The target is a MarR family winged helix-turn-helix transcriptional regulator from Brucella.

Target sequence: MTASNTTDQAEEVMIARKLTRLLDFFQGENTKMQINLLQTFLHIKANPDIPFKKLEALLGTSNASVSRNIAVLTSEGYKKRGSDDRYEGRNLVETREVPTDKTSKVARLTPEGEAVFDEFVRILRSGNNGSKTER

Starting minibinder sequence: SEEEEAAMAPITRRVLKPLLRLMKLLDVPDDDDEVEAEDEEDEEFAGLSRGTRQFIRFVRRYDSDPDFRRQIVRIMTRPLSAEDAQQ

Co-folded model of the target and the binder:
Amino acid sequence: MTASNTTDQAEEVMIARKLTRLLDFFQGENTKMQINLLQTFLHIKANPDIPFKKLEALLGTSNASVSRNIAVLTSEGYKKRGSDDRYEGRNLVETREVPTDKTSKVARLTPEGEAVFDEFVRILRSGNNGSKTER
Amino acid sequence: SEEEEAAMAPITRRVLKPLLRLMKLLDVPDDDDEVEAEDEEDEEFAGLSRGTRQFIRFVRRYDSDPDFRRQIVRIMTRPLSAEDAQQ
């Protein structure tokens, strides 16, 4: 499945925003808890090529937390400092440096990340009750 | 409207399961998290962070509490506002 159609892209962004709104409500009910990785993933879907600084603002969290979340979401993974603990990279997100400022990075979903999101598109777009076979 | 909410209700129910599945896929264990007594006995909570365990409780509350369910359906039904888009 491709997201190259402009109408499809706009619809998918709105779906991602509805999901982030639901998670914001959930987060507000649990004020001392964060579901940072899932929220990060959905915000990237809602804002392709989002700068890391905007993610910090949207999530209300630190530069270090955003960097850790991104590392887990990319193919890189994350190794906890001073420990053998590591979190395997999920390859759902990719990053690139901004050409005019190599200290600035942006994030977007990989094809694998888009495929993961497609399940929500299928449910929220169609509301199918079994009339369509698996894609 | 009530018609929009009725249409969204089954869709909302259907979306919670894959959302929880993705949350479990992306789960990162907390440092030395205190586990509540109820959580210790629940096999679904095994090895999950506090956030993911609380989301499981969120989904269970959706299934068991009609007023809460109605509240969530309204959140899913409400049109996206300029406030939502400002994020």
């Amino acid at each position: 499945m491709t997201a190259s159609n402009t109408t499809d892209q706009a619809e998918e962004v709105m779906i991602a925003r509805k999901l982030t709104r639901l998670l914001d409500f959930f987060q507000g009910e649990n004020t001392k808890m964060q579901i940072n990785l899932l929220q990060t993933f959905l915000h990237i879907k809602a804002n392709p090529d989002i700068p890391f600084k905007k993610l910090e603002a949207l999530l209300g969290t630190s530069n270090a937390s955003v960097s850790r979340n991104i590392a887990v979401l990319t193919s890189e993974g994350y190794k906890k400092r001073g420990s053998d603990d590591r979190y395997e990279g999920r390859n759902l997100v990719e990053t690139r440096e901004v050409p005019t400022d190599k200290t600035s990075k942006v994030a977007r979903l990989t094809p694998e990340g888009e495929a993961v999101f497609d399940e929500f598109v299928r449910i929220l777009r169609s509301g199918n009750n079994g009339s369509k076979t698996e894609r | 409207s009530e018609e929009e909410e009725a249409a969204m209700a089954p869709i909302t129910r259907r979306v919670l399961k894959p959302l929880l599945r993705l949350m479990k896929l992306l789960d990162v264990p907390d440092d030395d998290d205190e586990v509540e007594a109820e959580d210790e006995e629940d096999e679904e909570f095994a090895g999950l962070s506090r956030g993911t365990r609380q989301f499981i409780r969120f989904v269970r509350r959706y299934d068991s509490d009609p007023d809460f369910r109605r509240q969530i359906v309204r959140i899913m039904t409400r049109p996206l506002s300029a406030e939502d888009a400002q994020q």

All structures and binding effects here are computed predictions, not measurements.

The first trial mutates binder leucine 26 to isoleucine, which is predicted to be strongly unfavorable for binding compared with the starting design, our initial reference. In helix 1, Leu26 rests against target Leu37, Leu38, Leu73 and Arg90, whereas isoleucine reaches only Leu37 and Arg90. Isoleucine branches closer to the backbone, so shape probably matters here as well as hydrophobicity.

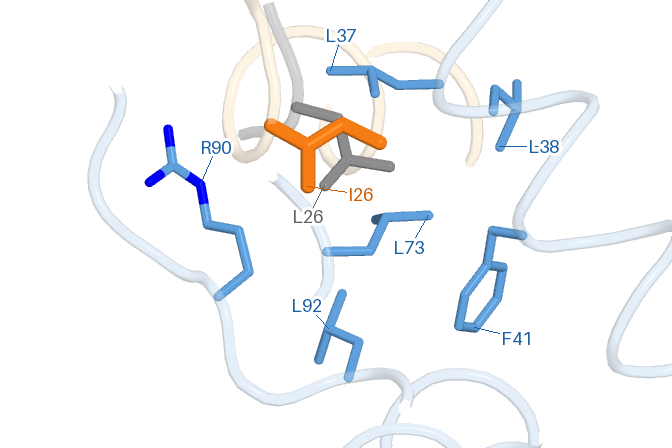
Leucine 26 (gray) to isoleucine (orange), with target residues in blue, including Leu37, Leu38, Leu73 and Arg90. Throughout, dashed lines are the polar contacts of just the one model drawn; the discussion ignores those that don't recur across predictions.

Taken together, leucine 26 to isoleucine and glutamine 71 to arginine appear to disfavor predicted binding greatly. In the reference, Gln71 of helix 3 lies against target Phe25. The variant cannot be placed reliably, and since the isoleucine is already damaging alone, the arginine's share is unknown.

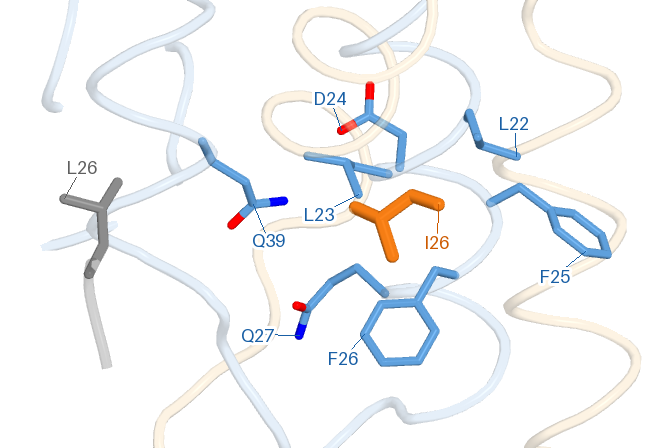
Leucine 26 to isoleucine, overlaid on the reference pose, with target residues including Leu22, Phe25 and Phe26.

Mutating leucine 19 to glutamate and arginine 61 to asparagine severely compromises predicted affinity. Binder Leu19 normally meets target Leu38 and Phe120, while Arg61 in helix 2 forms a salt bridge with target Glu29. No dependable complex emerges. Burying a charge among hydrophobic residues is a plausible cause, though neither mutation is tested alone.

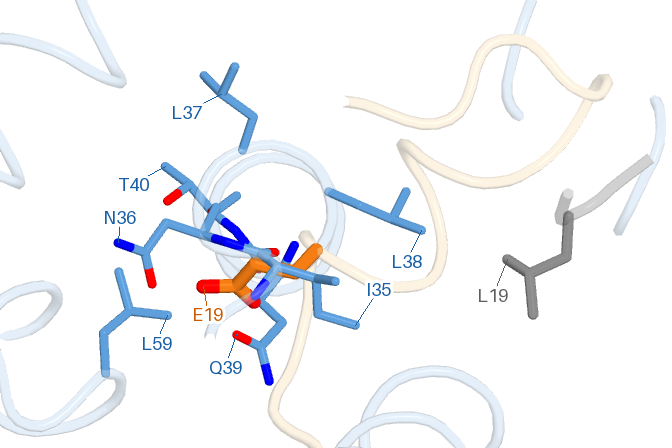
Leucine 19 to glutamate, overlaid on the reference pose, with target residues including Ile35 and Leu38.

With proline 18 to alanine, the binder may well bind more avidly, the prediction suggests, and this variant becomes the reference. Pro18 touches target Glu119 and Phe120, while alanine keeps only Phe120. Elsewhere, binder Met76 gains target Leu19 and Leu124, although a few other contacts lapse. Alanine restores a backbone hydrogen bond donor within helix 1, so the benefit may come from a more regular helix.

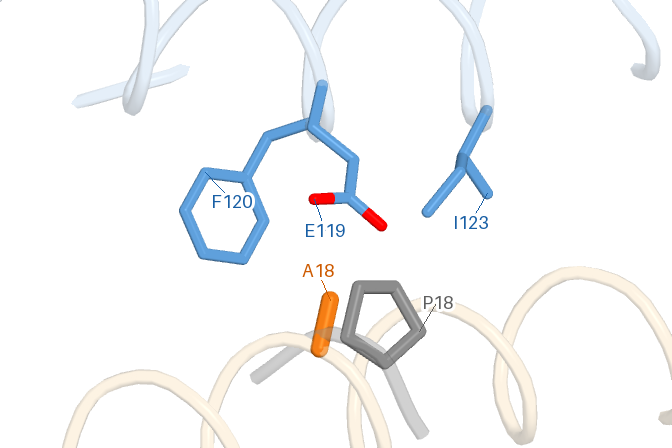
Proline 18 to alanine, with target Glu119, Phe120 and Ile123.

Aspartate 27 to alanine with arginine 61 to lysine is computed to be neutral for binding, and the reference stands. Binder loop residue 27 goes from having no stable partner to grazing target Arg90. Lys61 keeps the positive charge but loses the salt bridge to target Glu29, suggesting that this bridge is dispensable.

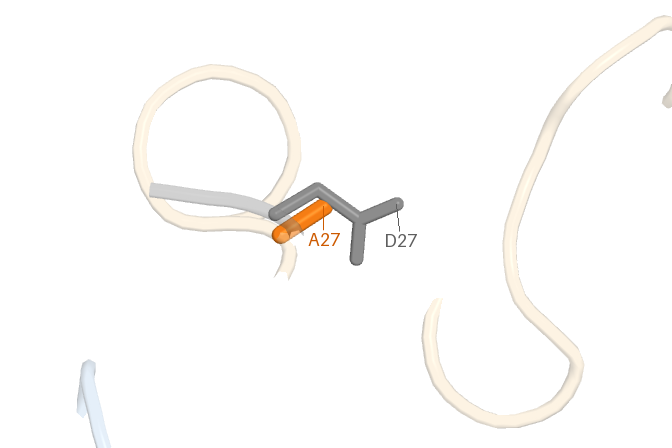
Aspartate 27 to alanine, with no target residue near enough to draw.

Taken on its own, arginine 21 to tyrosine appears to disfavor modelled binding sharply. The binder's Arg21, in helix 1, pairs with target Glu119, while the uncharged tyrosine finds no lasting contact. Binder Phe58 and Ile72 also let go of target Leu22. This salt bridge may therefore help seat the wider interface.

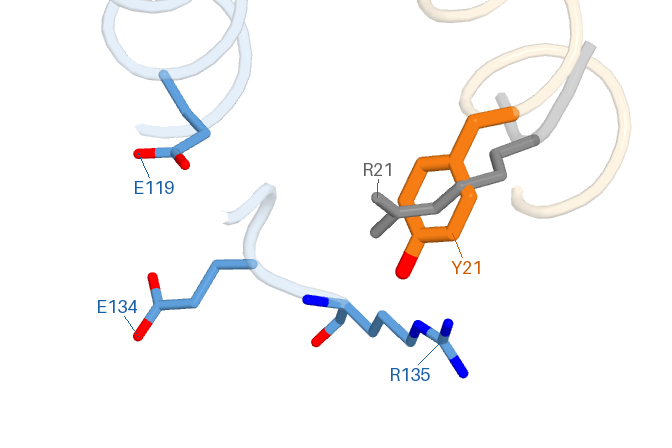
Arginine 21 to tyrosine, with target Glu119, Glu134 and Arg135.

The aspartate 84 to leucine mutation spares predicted affinity and is not carried forward. In helix 4, Asp84 forms a salt bridge with the target's own Arg21. Leucine makes no stable contact, and the backbone hydrogen bond from binder Pro79 to that arginine also disappears. These polar links seem to add little, perhaps because water competes for them.

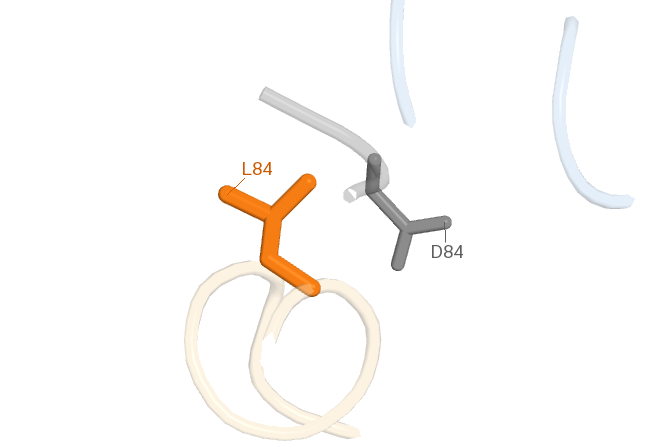
Aspartate 84 to leucine, with the old binder overlaid on the new pose and no target residue within drawing range.

With leucine 25 to arginine and phenylalanine 58 to lysine, the binder is expected to bind more avidly, and both enter the reference. Arg25 in helix 1 keeps the backbone hydrogen bond to target Arg90 and adds a salt bridge to target Glu112. In helix 2, Lys58 retains target Phe26 but gives up Leu22 and Phe25, while binder Leu16 and Leu19 gain target Phe26 and Leu23, respectively. The new charge pair is an attractive explanation, but the credit cannot be divided between the mutations.

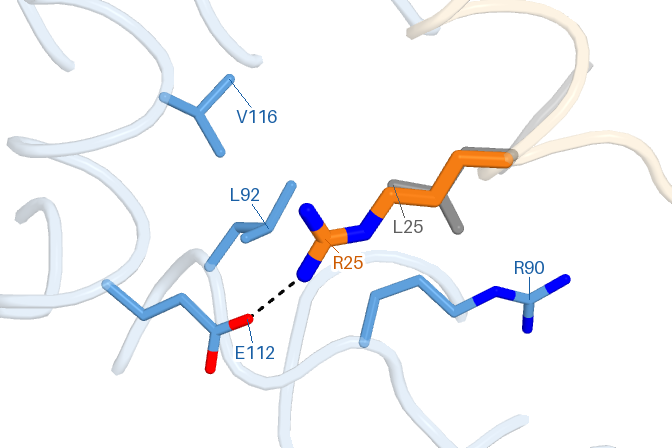
Leucine 25 to arginine, with target Arg90, Leu92, Glu112 and Val116.

Arginine 50 to lysine with glutamine 71 to leucine is predicted to be highly unfavorable for binding. In the reference, Arg50 of helix 2 touches target Asn30, and binder Gln71 touches target Phe25. The variant has no trustworthy bound arrangement, and the old contacts do not explain why such mild-looking mutations cost so much.

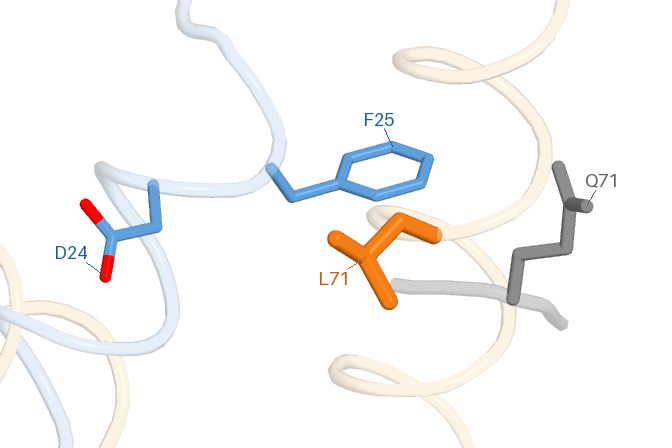
Glutamine 71 to leucine, overlaid on the reference pose, with target Asp24 and Phe25.

Tried alone on the present reference, leucine 26 to isoleucine appears binding-neutral in the prediction and is not kept. Leu26 now contacts target Leu37, Val72, Leu73 and Arg90, and isoleucine holds on to Leu37 and Leu73. It lost target Leu73 in the first trial, which may explain the difference. A mutation's effect can depend on the surrounding sequence.

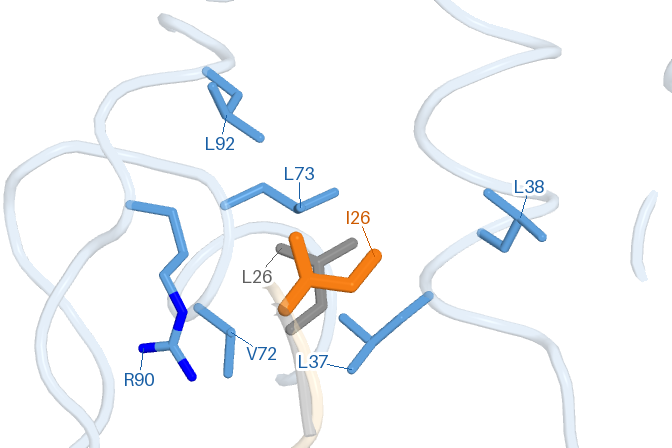
Leucine 26 to isoleucine, with target residues including Leu37, Val72, Leu73 and Arg90.

Mutating glutamine 54 to leucine and methionine 76 to leucine leaves computed affinity about level, so the reference stays. In helix 2, residue 54 shifts from target Thr31 to Met33, and in helix 3, residue 76 shifts from target Leu22 to Lys18. Each trades one neighbor for another, apparently without net gain.

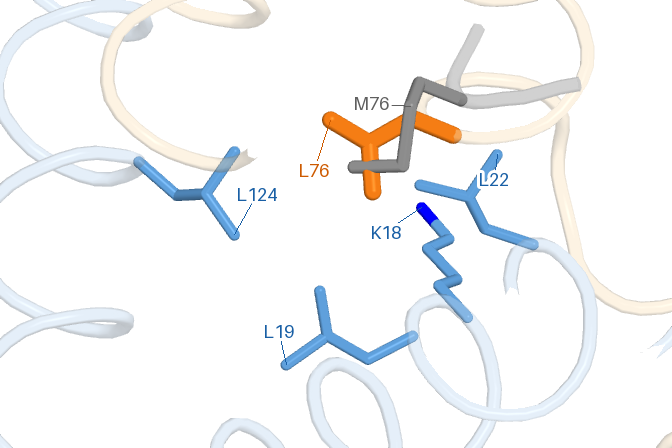
Methionine 76 to leucine, with target Lys18, Leu19, Leu22 and Leu124.

With glutamate 5 to tyrosine and methionine 23 to alanine, the binder is expected to bind far less avidly. Both sit in helix 1, where Glu5 has no regular partner and Met23 leans on target Gln34 and Leu38. The variant's placement is uncertain. Trimming methionine to a methyl group may leave a cavity, although the tyrosine could also contribute.

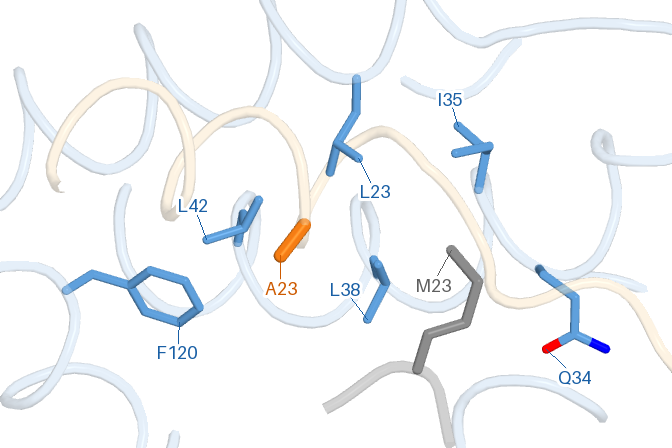
Methionine 23 to alanine, overlaid on the reference pose, with target residues including Gln34, Ile35 and Leu38.

Leucine 26 to tyrosine with isoleucine 72 to tyrosine is modelled as very unfavorable for binding. Tyr26 loses target Leu37, Val72 and Leu73, lying against Arg90 and Leu92, and neighboring binder Arg25 loses its bridge to target Glu112. In helix 3, Tyr72 keeps target Phe25 and Phe26 and adds Leu22. This points toward a poor fit for the bulky ring at 26, without isolating it.

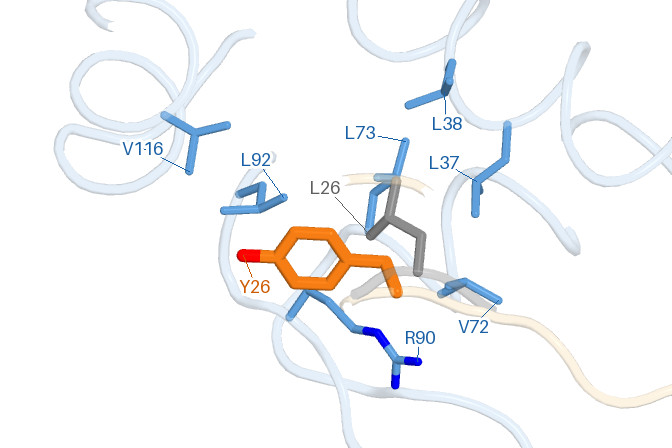
Leucine 26 to tyrosine, with target residues including Leu37, Leu73, Arg90 and Leu92.

By itself, methionine 76 to phenylalanine appears neutral for predicted binding and is not adopted. Methionine touches target Leu22, and the ring also reaches target Lys18, Leu19 and Leu124. Binder Ile11, however, loses target Leu124, so the extra packing may be offset elsewhere.

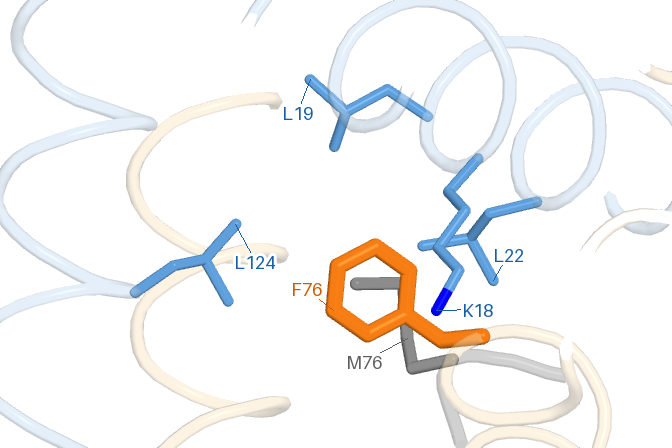
Methionine 76 to phenylalanine, with target Lys18, Leu19, Leu22 and Leu124.

Mutating isoleucine 11 to glutamate and phenylalanine 68 to asparagine heavily compromises predicted affinity. Ile11 in helix 1 normally nestles against target Ile123, Leu124 and Gly127, and Phe68 in helix 3 meets target Phe25. No reliable complex is obtained, plausibly because polar side chains suit these nonpolar patches poorly.

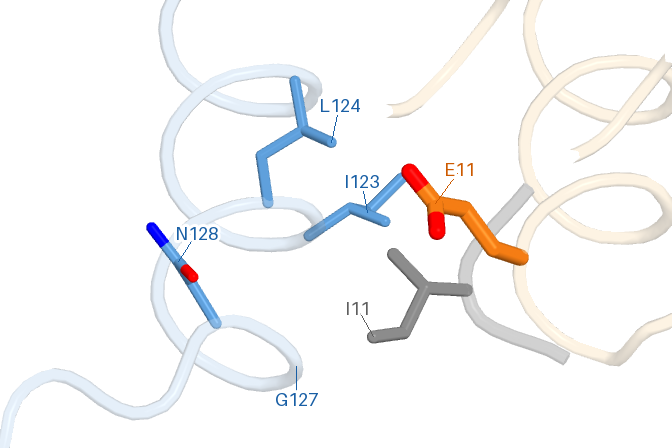
Isoleucine 11 to glutamate, overlaid on the reference pose, with target Ile123, Leu124, Gly127 and Asn128.

With glutamine 54 to asparagine and alanine 85 to asparagine, the binder is predicted to bind much as before, leaving the reference unchanged. Gln54 rests on target Thr31, whereas the shorter asparagine only brushes target Asn30 and Thr31. In helix 4, residue 85 keeps its backbone hydrogen bond to target Arg17, which probably depends little on the side chain.

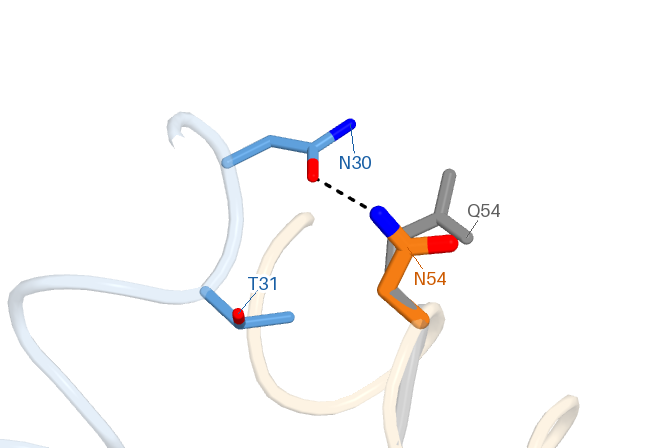
Glutamine 54 to asparagine, with target Asn30 and Thr31.

Valine 15 to asparagine with leucine 19 to arginine is computed to be strongly unfavorable for binding. One turn apart on helix 1, Val15 contacts target Leu124, and Leu19 contacts target Leu23 and Phe120. The variant cannot be positioned with confidence. Both charges tried at binder position 19 accompany large losses, suggesting a need for hydrophobicity, though each comes with a second mutation.

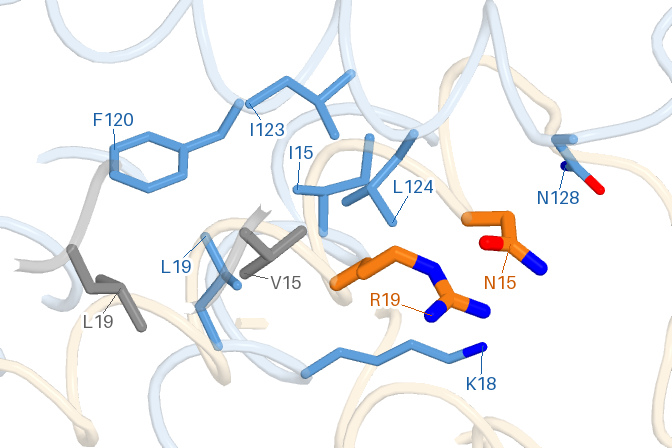
Valine 15 to asparagine and leucine 19 to arginine, overlaid on the reference pose, with target residues including Phe120, Ile123 and Leu124.

The best design overall carries proline 18 to alanine, leucine 25 to arginine and phenylalanine 58 to lysine. It is predicted to bind far better than the start, with a confidently modelled interface.

Final sequence: SEEEEAAMAPITRRVLKALLRLMKRLDVPDDDDEVEAEDEEDEEFAGLSRGTRQFIRKVRRYDSDPDFRRQIVRIMTRPLSAEDAQQ

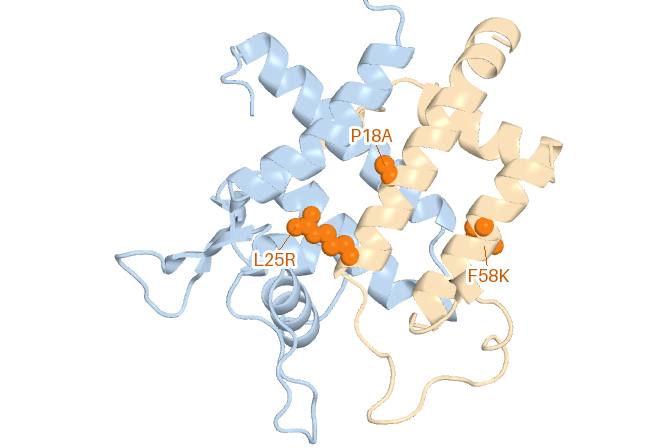
The final complex, with the target pale blue, the binder pale orange and side chains that differ from the start as orange spheres.

Against this target, the predictions favor a hydrophobic face on binder helix 1. Its Ile11, Val15 and Leu19 cover the patch around target Phe120 and Leu124, and binder Leu22 and Met23 meet target Leu38. Alanine is preferred to proline at 18. Leucine is the safest choice at 26, reaching target Leu37 and Leu73, while isoleucine is tolerated in only one background. Beside this face, binder Arg21 pairs with target Glu119, and binder Arg25, favored jointly with Lys58, pairs with target Glu112.

On binder helices 2 and 3, the favored design keeps nonpolar Phe55, Phe68, Ile72 and Ile75 over target Leu22, Phe25 and Phe26, and retains glutamine at 71. Binder position 76 accepts other large hydrophobic residues, and 27, 54, 61, 84 and 85 each tolerate at least one substitution. The predictions argue against tyrosine at binder position 21 and, from paired mutations only, against polar or charged residues at 11, 15, 19 and 68, a small residue at 23 and a bulky ring at 26.